Q: Which surface of the target, a RimI-like ribosomal protein S18 acetylase from Paenibacillus, does this antibody Fv cover?
Target: MEIVPYERRYLADVAELVADLGYPIGAEETASRIAALETEDTVQTYVAVRGESGLAVGLICLRLLRALEYANPIAQVSLLVVKEEEQGVGIGQALMAFADQWAIRAGAESVVLTSGIKPERERAHAFYKRQGYAVTGYRFGKSLT
Starting Fv: VH: QVQLQESGAEVMKPGASVKISCKATGYSITESTIEWMKQRPGGGLEYIGEINPRYSLTYYNEKFKGKATFTADTSSNTAYMQLSSLTSEDSAVYYCARRDPRYSYWGQGTTLTVSS VL: DIELTQSPATLSVTPGDSVSLSCRASQSVRNLLHWYQQKSHEPPRLLIKYASTLMSGIPSRFSGSGSGTDFTLSINSVETEDFGMYFCGQTSGNTFTFGGGTKLEIK

The predicted pose of the binder on its target:
């Protein structure tokens, strides 16, 4: 398994992964959104690719954030998904370790993420805690429509 | 061992169509995208487009829309490219390729000659 | 489409010389720039992926550097088997594009 930058040749698998996460937006819309995000050099999309097959079985989106109260950037894992039949074999852990190294190379002082408070997210929350993440606050949202 | 075997050289007349095959061995074509490239004598390589056989998802370089059509037959583990309305500008070597992070696999090339 | 400009078009050298080949992209391709070698009547052979990662089985005299728009392939002490065409190719955009190539030939 190798972690490489997103390229169009992974689009079909990536669109399925995004759909598995609950966003069945289709291949061309997925490609368009990735391209729009990656016009900024602070946003990068990576895939976990199985050995010799070239199948993308995991997806991680990373971005750098800067805020007034921090001297250095903060890295964010904005999306993490592993194909359901591939879960439990360390792909998620490998992607999170990759994110740590990416963040270190970018000069970030920490890595953050947000995860929903729904019961079905409890396995994800346990996974993040095993990766060394701590709950440090609440995310407040407000609809503007 | 992963291999891509292309069909043999073709000599065609202008206006005809040709179908080039790319048979994979050592893996299932449903496991990765197959890409197609063109190389004219003395020229550089041009990307024609690609097919993901698992989802039948195709992408064509704008330059080749209407010229090239990709299909795949998973039961024979073979990808195909059809070139239509041939002209002398279509005379070239055509490659299929599978690229993955550890290896790059290219077919041996199919020479197409279009002459009147 | 992202254009790749290779220079020089031809490089004439004696075995044992060290050389550098240039590839410039019309816009940033980050590190999604790859180098290929092509000998007569053969398909391209991938030498370097992602700007600087040497492929398995490629001699260590080959190396790549650069990111963004400016990339270099270096051959330290050219051997007779190294003569041929060299292409850069990028996979950052929707369309995979190649440079026009550099011919490495014996002086």
């Amino acid at each position: 398994m190798e972690i490489v930058p997103y390229e169009r040749r992974y689009l079909a698998d990536v669109a399925e992964l995004v759909a598995d996460l609950g966003y069945p937006i289709g291949a061309e819309e997925t490609a368009s959104r990735i391209a729009a995000l990656e016009t900024e050099d602070t946003v990068q999309t990576y895939v976990a690719v199985r050995g010799e097959s070239g199948l993308a079985v995991g997806l991680i989106c990373l971005r750098l954030l800067r805020a007034l109260e921090y001297a250095n950037p903060i890295a964010q894992v904005s999306l993490l998904v592993v194909k359901e039949e591939e879960q439990g074999v360390g792909i998620g852990q490998a992607l999170m370790a990759f994110a740590d190294q990416w963040a270190i190379r970018a000069g970030a002082e920490s890595v953050v993420l947000t995860s929903g408070i729904k019961p079905e997210r409890e396995r994800a929350h346990a996974f993040y805690k095993r990766q060394g993440y701590a709950v440090t606050g609440y995310r407040f949202g407000k609809s503007l429509t | 061992q992963v291999q891509l075997q292309e069909s043999g050289a073709e000599v065609m007349k202008p206006g005809a169509s040709v179908k080039i095959s790319c048979k994979a061995t050592g893996y299932s074509i449903t496991e990765s995208t197959i890409e197609w490239m063109k190389q004219r004598p003395g020229g550089g390589l041009e990307y024609i487009g690609e097919i993901n056989p698992r989802y039948s998802l195709t992408y064509y370089n704008e330059k080749f829309k209407g010229k090239a059509t990709f299909t795949a037959d998973t039961s024979s583990n073979t990808a195909y490219m059809q070139l239509s309305s041939l002209t002398s500008e279509d005379s070239a070597v055509y490659y299929c390729a599978r690229r993955d992070p550890r290896y790059s696999y290219w077919g041996q090339g199919t020479t197409l000659t279009v002459s009147s | 489409d992202i254009e790749l400009t290779q220079s020089p078009a031809t490089l004439s050298v004696t075995p044992g010389d060290s050389v550098s080949l240039s590839c410039r992209a019309s816009q940033s391709v980050r590190n999604l720039l790859h180098w290929y070698q092509q000998k007569s009547h053969e398909p391209p052979r991938l030498l370097i992926k992602y700007a600087s990662t040497l492929m398995s089985g490629i001699p260590s005299r080959f190396s790549g550097s650069g990111s963004g728009t400016d990339f270099t392939l270096s051959i330290n002490s050219v051997e007779t088997e190294d003569f041929g065409m060299y292409f850069c190719g990028q996979t950052s955009g929707n369309t995979f594009t190649f440079g026009g190539g550099t011919k490495l030939e014996i002086k």

A: It covers the N-terminal strand, the helix that follows and some nearby loops, a patch rich in acidic residues. The heavy chain lies over R8, R9, A12 and the loop around S53, while the light chain meets E2, P5, E7 and E38. All structures and outcomes here are computed, not measured.

H: and L: mark the antibody's heavy and light chains, and residues without a prefix are the target's. Numbering runs sequentially along each chain. Each step is compared with the baseline, the best design so far.

Q: What does H:D100→H do in CDR-H3?

A: It ranks far worse. The aspartate only grazes R9, G51 and G54, yet with histidine no reliable binding arrangement emerges. Its charge or small size may support the loop's shape, but such faint contacts leave the cause open.

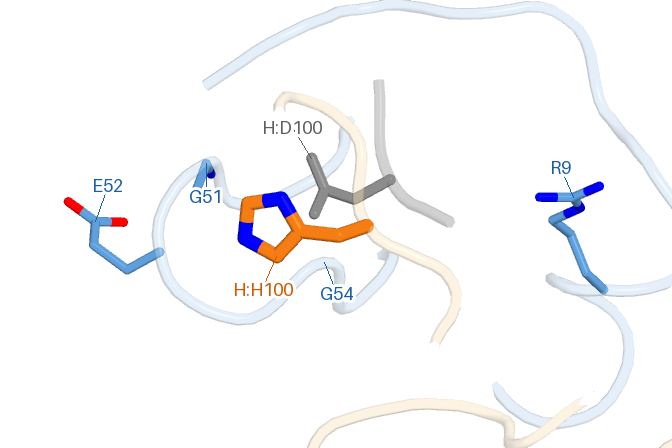
H:D100→H near target R9, G51, E52 and G54, with the old side chain gray, the new one orange and target residues blue. In every panel, a dashed line is a polar contact in that particular model; some don't hold up in repeat predictions, and the text doesn't count them.

Q: What about H:T33→S + H:Y59→P?

A: Predicted affinity is lower. H:T33 in CDR-H1 rests against R9 and hydrogen-bonds to its backbone, while H:Y59 in CDR-H2 lies against R8. Neither replacement keeps a steady contact, and the H:N52 contact with A12 also goes. Removing a methyl group and an aromatic ring probably leaves these arginines less well covered, though the two effects cannot be separated.

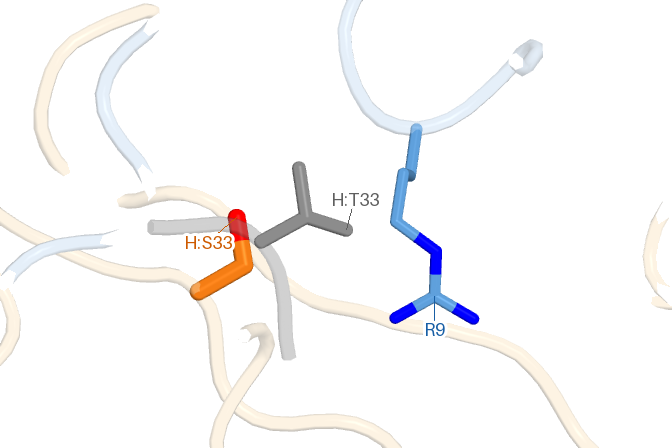
H:T33→S beside target R9.

Q: How does H:Y103→N + L:R30→P fare?

A: This pair ranks better and becomes the baseline. H:103 in CDR-H3 has no stable target contact either way, and proline in CDR-L1 gives up the arginine's salt bridge to E38 and hydrogen bond to Q44. Elsewhere, L:N94 gains a hydrogen bond to Y6, H:E50 meets R8 and H:S32 meets G54. A subtle reseating may outweigh the losses, but neither replacement can be credited alone.

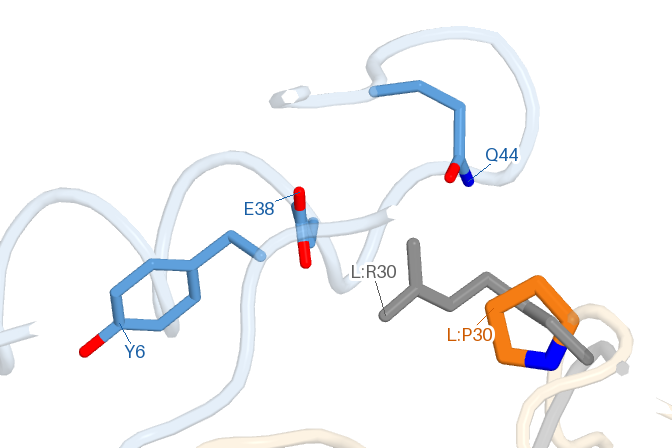
L:R30→P with target Y6, E38 and Q44.

Q: And L:N94→Q in CDR-L3?

A: It is predicted to be highly damaging. The asparagine nestles among Y6, R8 and A31, hydrogen-bonding to Y6 and the A31 backbone while its own backbone bonds to R8. Glutamine gives no dependable pose. It offers the same amide one carbon farther out, which suggests that reach matters here.

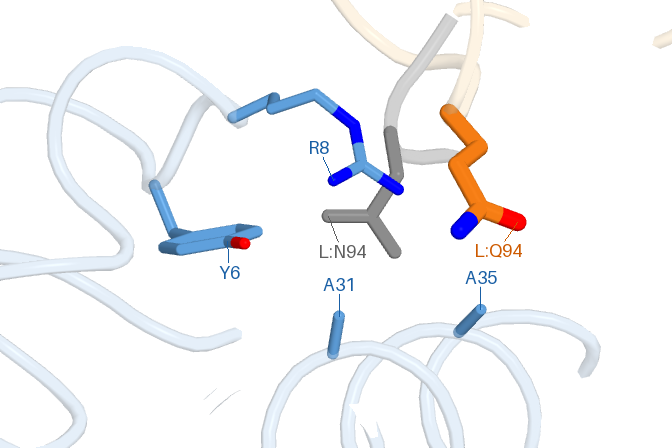
L:N94→Q laid onto the earlier design's pose, with target Y6, R8, A31 and A35.

Q: What happens with L:H34→I in CDR-L1?

A: Predicted affinity is much lower. The histidine just brushes E7, and isoleucine makes no lasting contact. The antibody shifts, losing the L:T91 packing on E7, the L:N94 bond to Y6 and the H:R102 contact with G51. The histidine may therefore help position its neighbours.

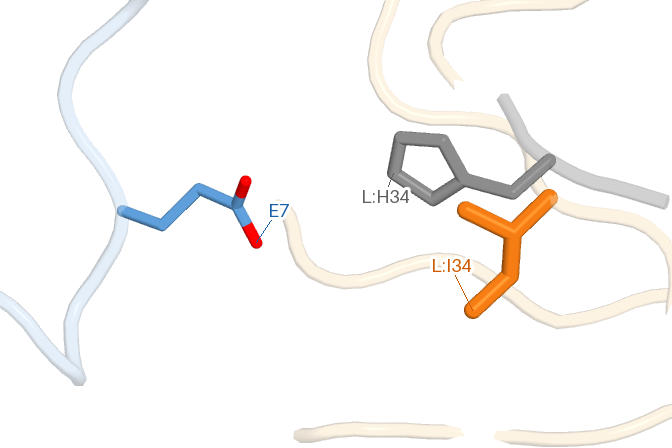
L:H34→I near target E7.

Q: How does CDR-H2 respond to H:E50→N + H:N52→I?

A: The pair is expected to hurt badly. In the baseline, H:E50 lies against R8 and H:N52 against A12, whereas the variant cannot be placed with confidence. Losing a negative charge beside arginine could be responsible, as could crowding A12 with a branched hydrophobic group.

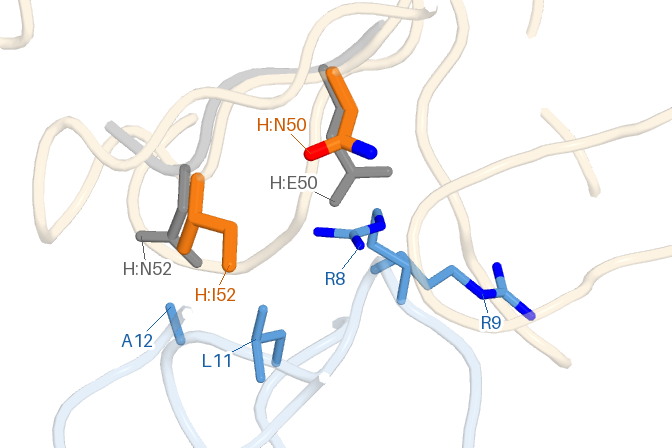
H:E50→N + H:N52→I laid onto the earlier design's pose, with target R8, R9, L11 and A12.

Q: And H:E50→D by itself?

A: That ranks far worse. The antibody adopts a different pose, in which the aspartate forms a salt bridge with R130, outside the original site. Since the charge is unchanged, glutamate's extra length seems important for sitting against R8.

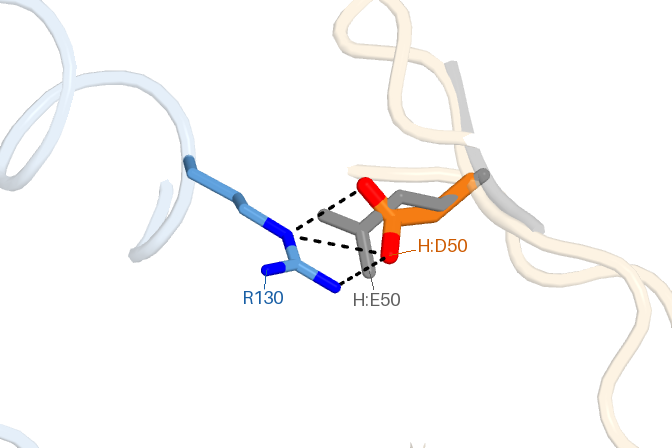
H:E50→D with target R130, the old binder laid onto the new pose.

Q: What comes of H:E31→D + H:R102→Y?

A: This step is predicted to impair binding. In CDR-H1, backbone hydrogen bonds from H:E31 to G54 and L55 give way to simple packing on S53. In CDR-H3, tyrosine still touches G51 and lies against E2, but cannot reproduce the arginine's salt bridge. H:R98 gains a bond to the S53 backbone, while L:N94 loses its hold on Y6 and its backbone bond to R8. Any of these losses could contribute.

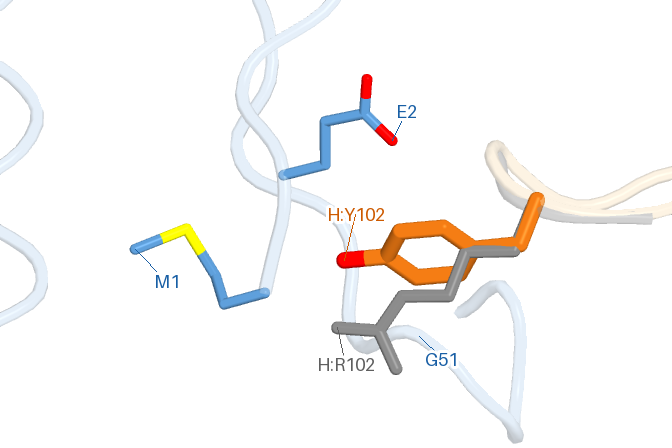
H:R102→Y with target M1, E2 and G51.

Q: Where does L:T91→I in CDR-L3 rank?

A: Far worse than the baseline. Threonine both hydrogen-bonds to E7 and packs against it, and the isoleucine variant finds no convincing pose. A larger, nonpolar side chain would plausibly crowd the carboxylate while depriving it of a hydroxyl partner.

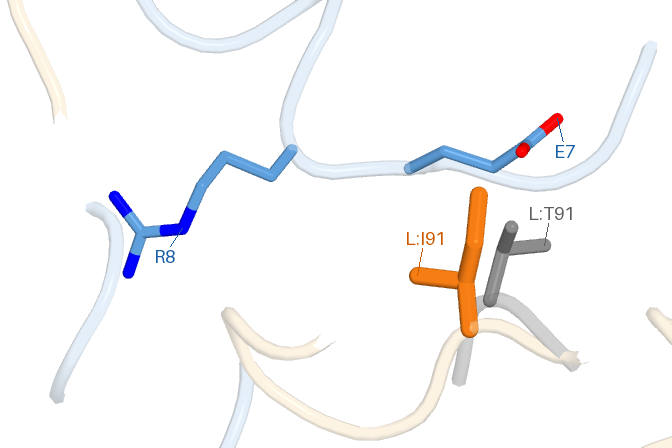
L:T91→I laid onto the earlier design's pose, with target E7 and R8.

Q: What does H:D100→H do on the present baseline?

A: Again, predicted affinity is much lower. The aspartate now rests against S53, and histidine once more leaves the pose uncertain. The same result in two backgrounds suggests that this part of CDR-H3 accommodates the ring poorly or relies on the acid.

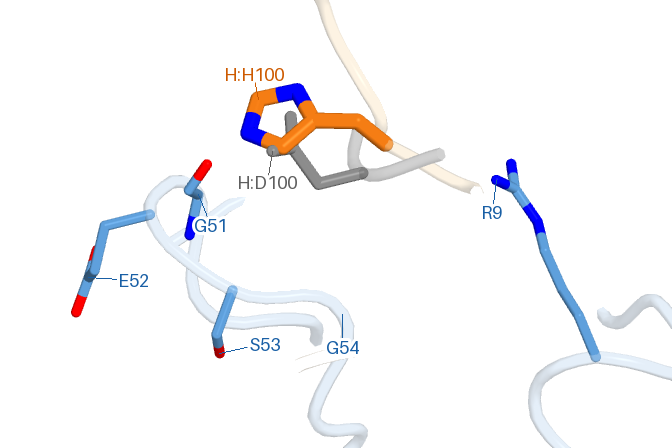
H:D100→H laid onto the earlier design's pose, with target R9, G51, E52, S53 and G54.

Q: How about H:S32→Y + H:Y59→W?

A: Together they are predicted to impair binding severely. H:S32 sits against G54 and H:Y59 against R8, and with both enlarged no trustworthy complex appears. Crowding is a reasonable guess, though it cannot be pinned on either position.

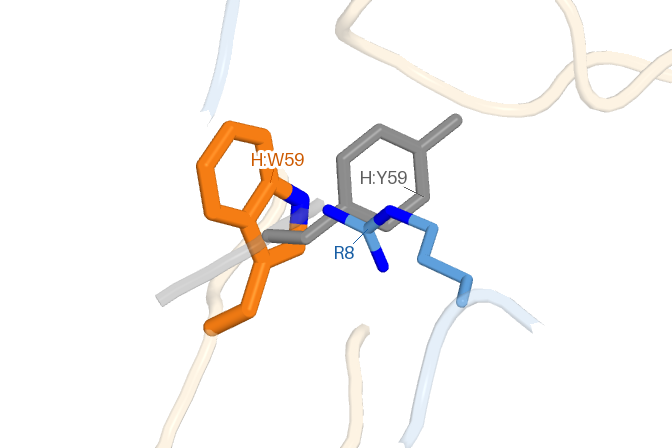
H:Y59→W beside target R8.

Q: What is the outcome of H:E31→P + L:T91→S?

A: The design ranks worse. Proline, which has no backbone NH, only skims S53 and L55, and the backbone bonds to G54 and L55 disappear. Serine keeps the hydrogen bond to E7 but loses threonine's packing. H:R54 and H:Y55 gain polar contacts with E16, apparently too little to offset these losses and that of H:E50 against R8.

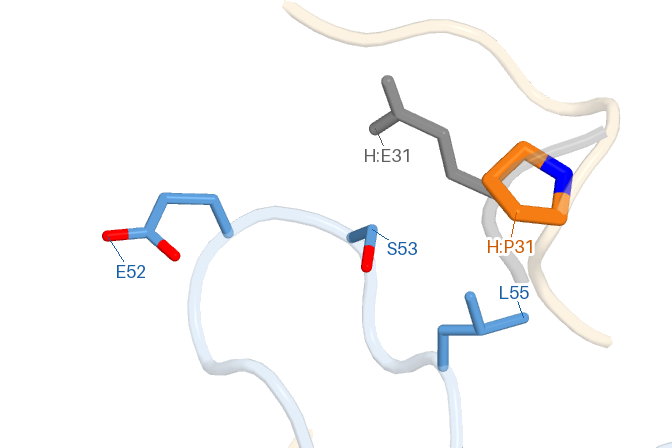
H:E31→P with target E52, S53 and L55.

Q: And H:E31→F + L:H34→F?

A: These are expected to hurt greatly. The baseline has H:E31 bonded to the backbone of G54 and L55 and L:H34 lightly touching E7, while the variant has no credible pose. Both replacements put hydrophobic rings in polar surroundings. The result echoes isoleucine at L:34, but either phenylalanine could be responsible.

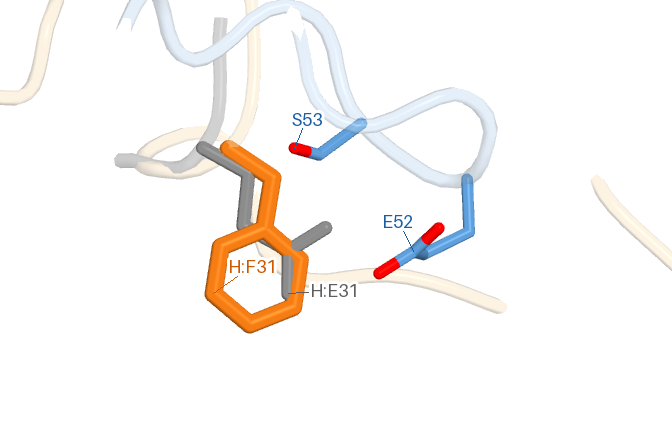
H:E31→F laid onto the earlier design's pose, with target E52 and S53.

Q: What does H:S32→G + L:G93→R do?

A: It is predicted to be advantageous, and both replacements enter the baseline. Glycine gives up serine's packing on G54 and barely reaches L55. In CDR-L3, where L:G93 has no steady contact, arginine extends just to A35 and T39. H:E31 loses its backbone bond to L55 but packs on S53, and L:Y50 gains packing on E7. Added positive charge near an acidic surface may help, as may a more flexible CDR-H1, but these light contacts do not settle it.

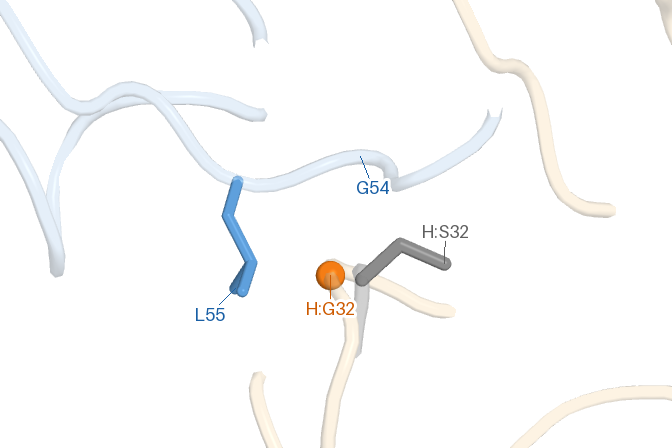
H:S32→G near target G54 and L55.

Q: And L:P30→K in CDR-L1?

A: Predicted affinity is higher, so the lysine is kept. Proline has no stable contact, whereas lysine hydrogen-bonds to Q44 and the backbones of E38, E40 and V43, and lies against D41. Its ammonium group seems well suited to the backbone oxygens where the target's helix runs into a loop. Nearby, L:S28 gains a bond to D41 and L:R93 settles against E38, although L:L32 loses contact with E7.

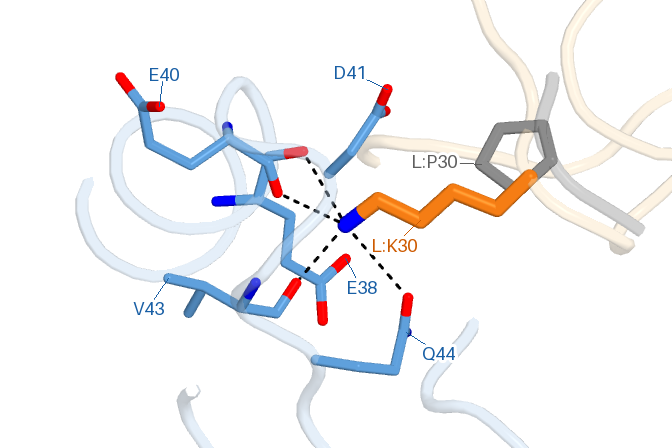
L:P30→K with target E38, E40, D41, V43 and Q44.

Q: Which design is best overall?

A: The one carrying H:S32→G + H:Y103→N + L:R30→K + L:G93→R, with the lysine reached by way of proline. It ranks far better than the start, and its interface is predicted with confidence.
Final Fv: VH: QVQLQESGAEVMKPGASVKISCKATGYSITEGTIEWMKQRPGGGLEYIGEINPRYSLTYYNEKFKGKATFTADTSSNTAYMQLSSLTSEDSAVYYCARRDPRNSYWGQGTTLTVSS VL: DIELTQSPATLSVTPGDSVSLSCRASQSVKNLLHWYQQKSHEPPRLLIKYASTLMSGIPSRFSGSGSGTDFTLSINSVETEDFGMYFCGQTSRNTFTFGGGTKLEIK

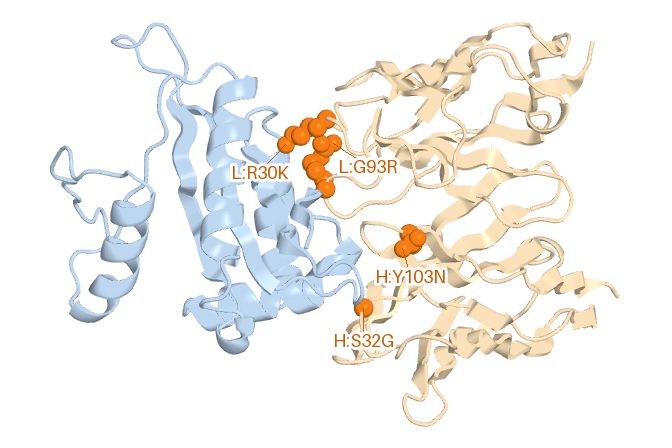
The whole final complex, with the target pale blue, the binder pale orange and side chains that differ from the start shown as orange spheres.

Q: So what does this target want from a binder?

A: The predictions favor closely fitted polar side chains around Y6, E7 and R8: a short amide at L:N94, a small hydroxyl-bearing residue at L:T91 and a full-length glutamate at H:E50. They also favor keeping H:D100 and L:H34, despite their modest contacts. Around R8 and R9, H:Y59 and H:T33 supply packing, though they are tested only in pairs. H:N52, H:Y55 and H:L57 cover the helix around A12, and L:Y50 lies along V4, P5 and E7.

The acidic regions appear to suit positive partners, with H:R102 and L:K49 at E2, H:R99 at E7, and L:R93 and L:K30 around E38 and D41. The lysine has the clearest support, since it ranks better than proline as a lone replacement.

The predictions argue against hydrophobic replacements beside E7, histidine at H:100 and, less certainly, aromatic bulk in CDR-H1. Even conservative changes of length call for caution, since one carbon more at L:94 or one fewer at H:50 is predicted to be highly damaging.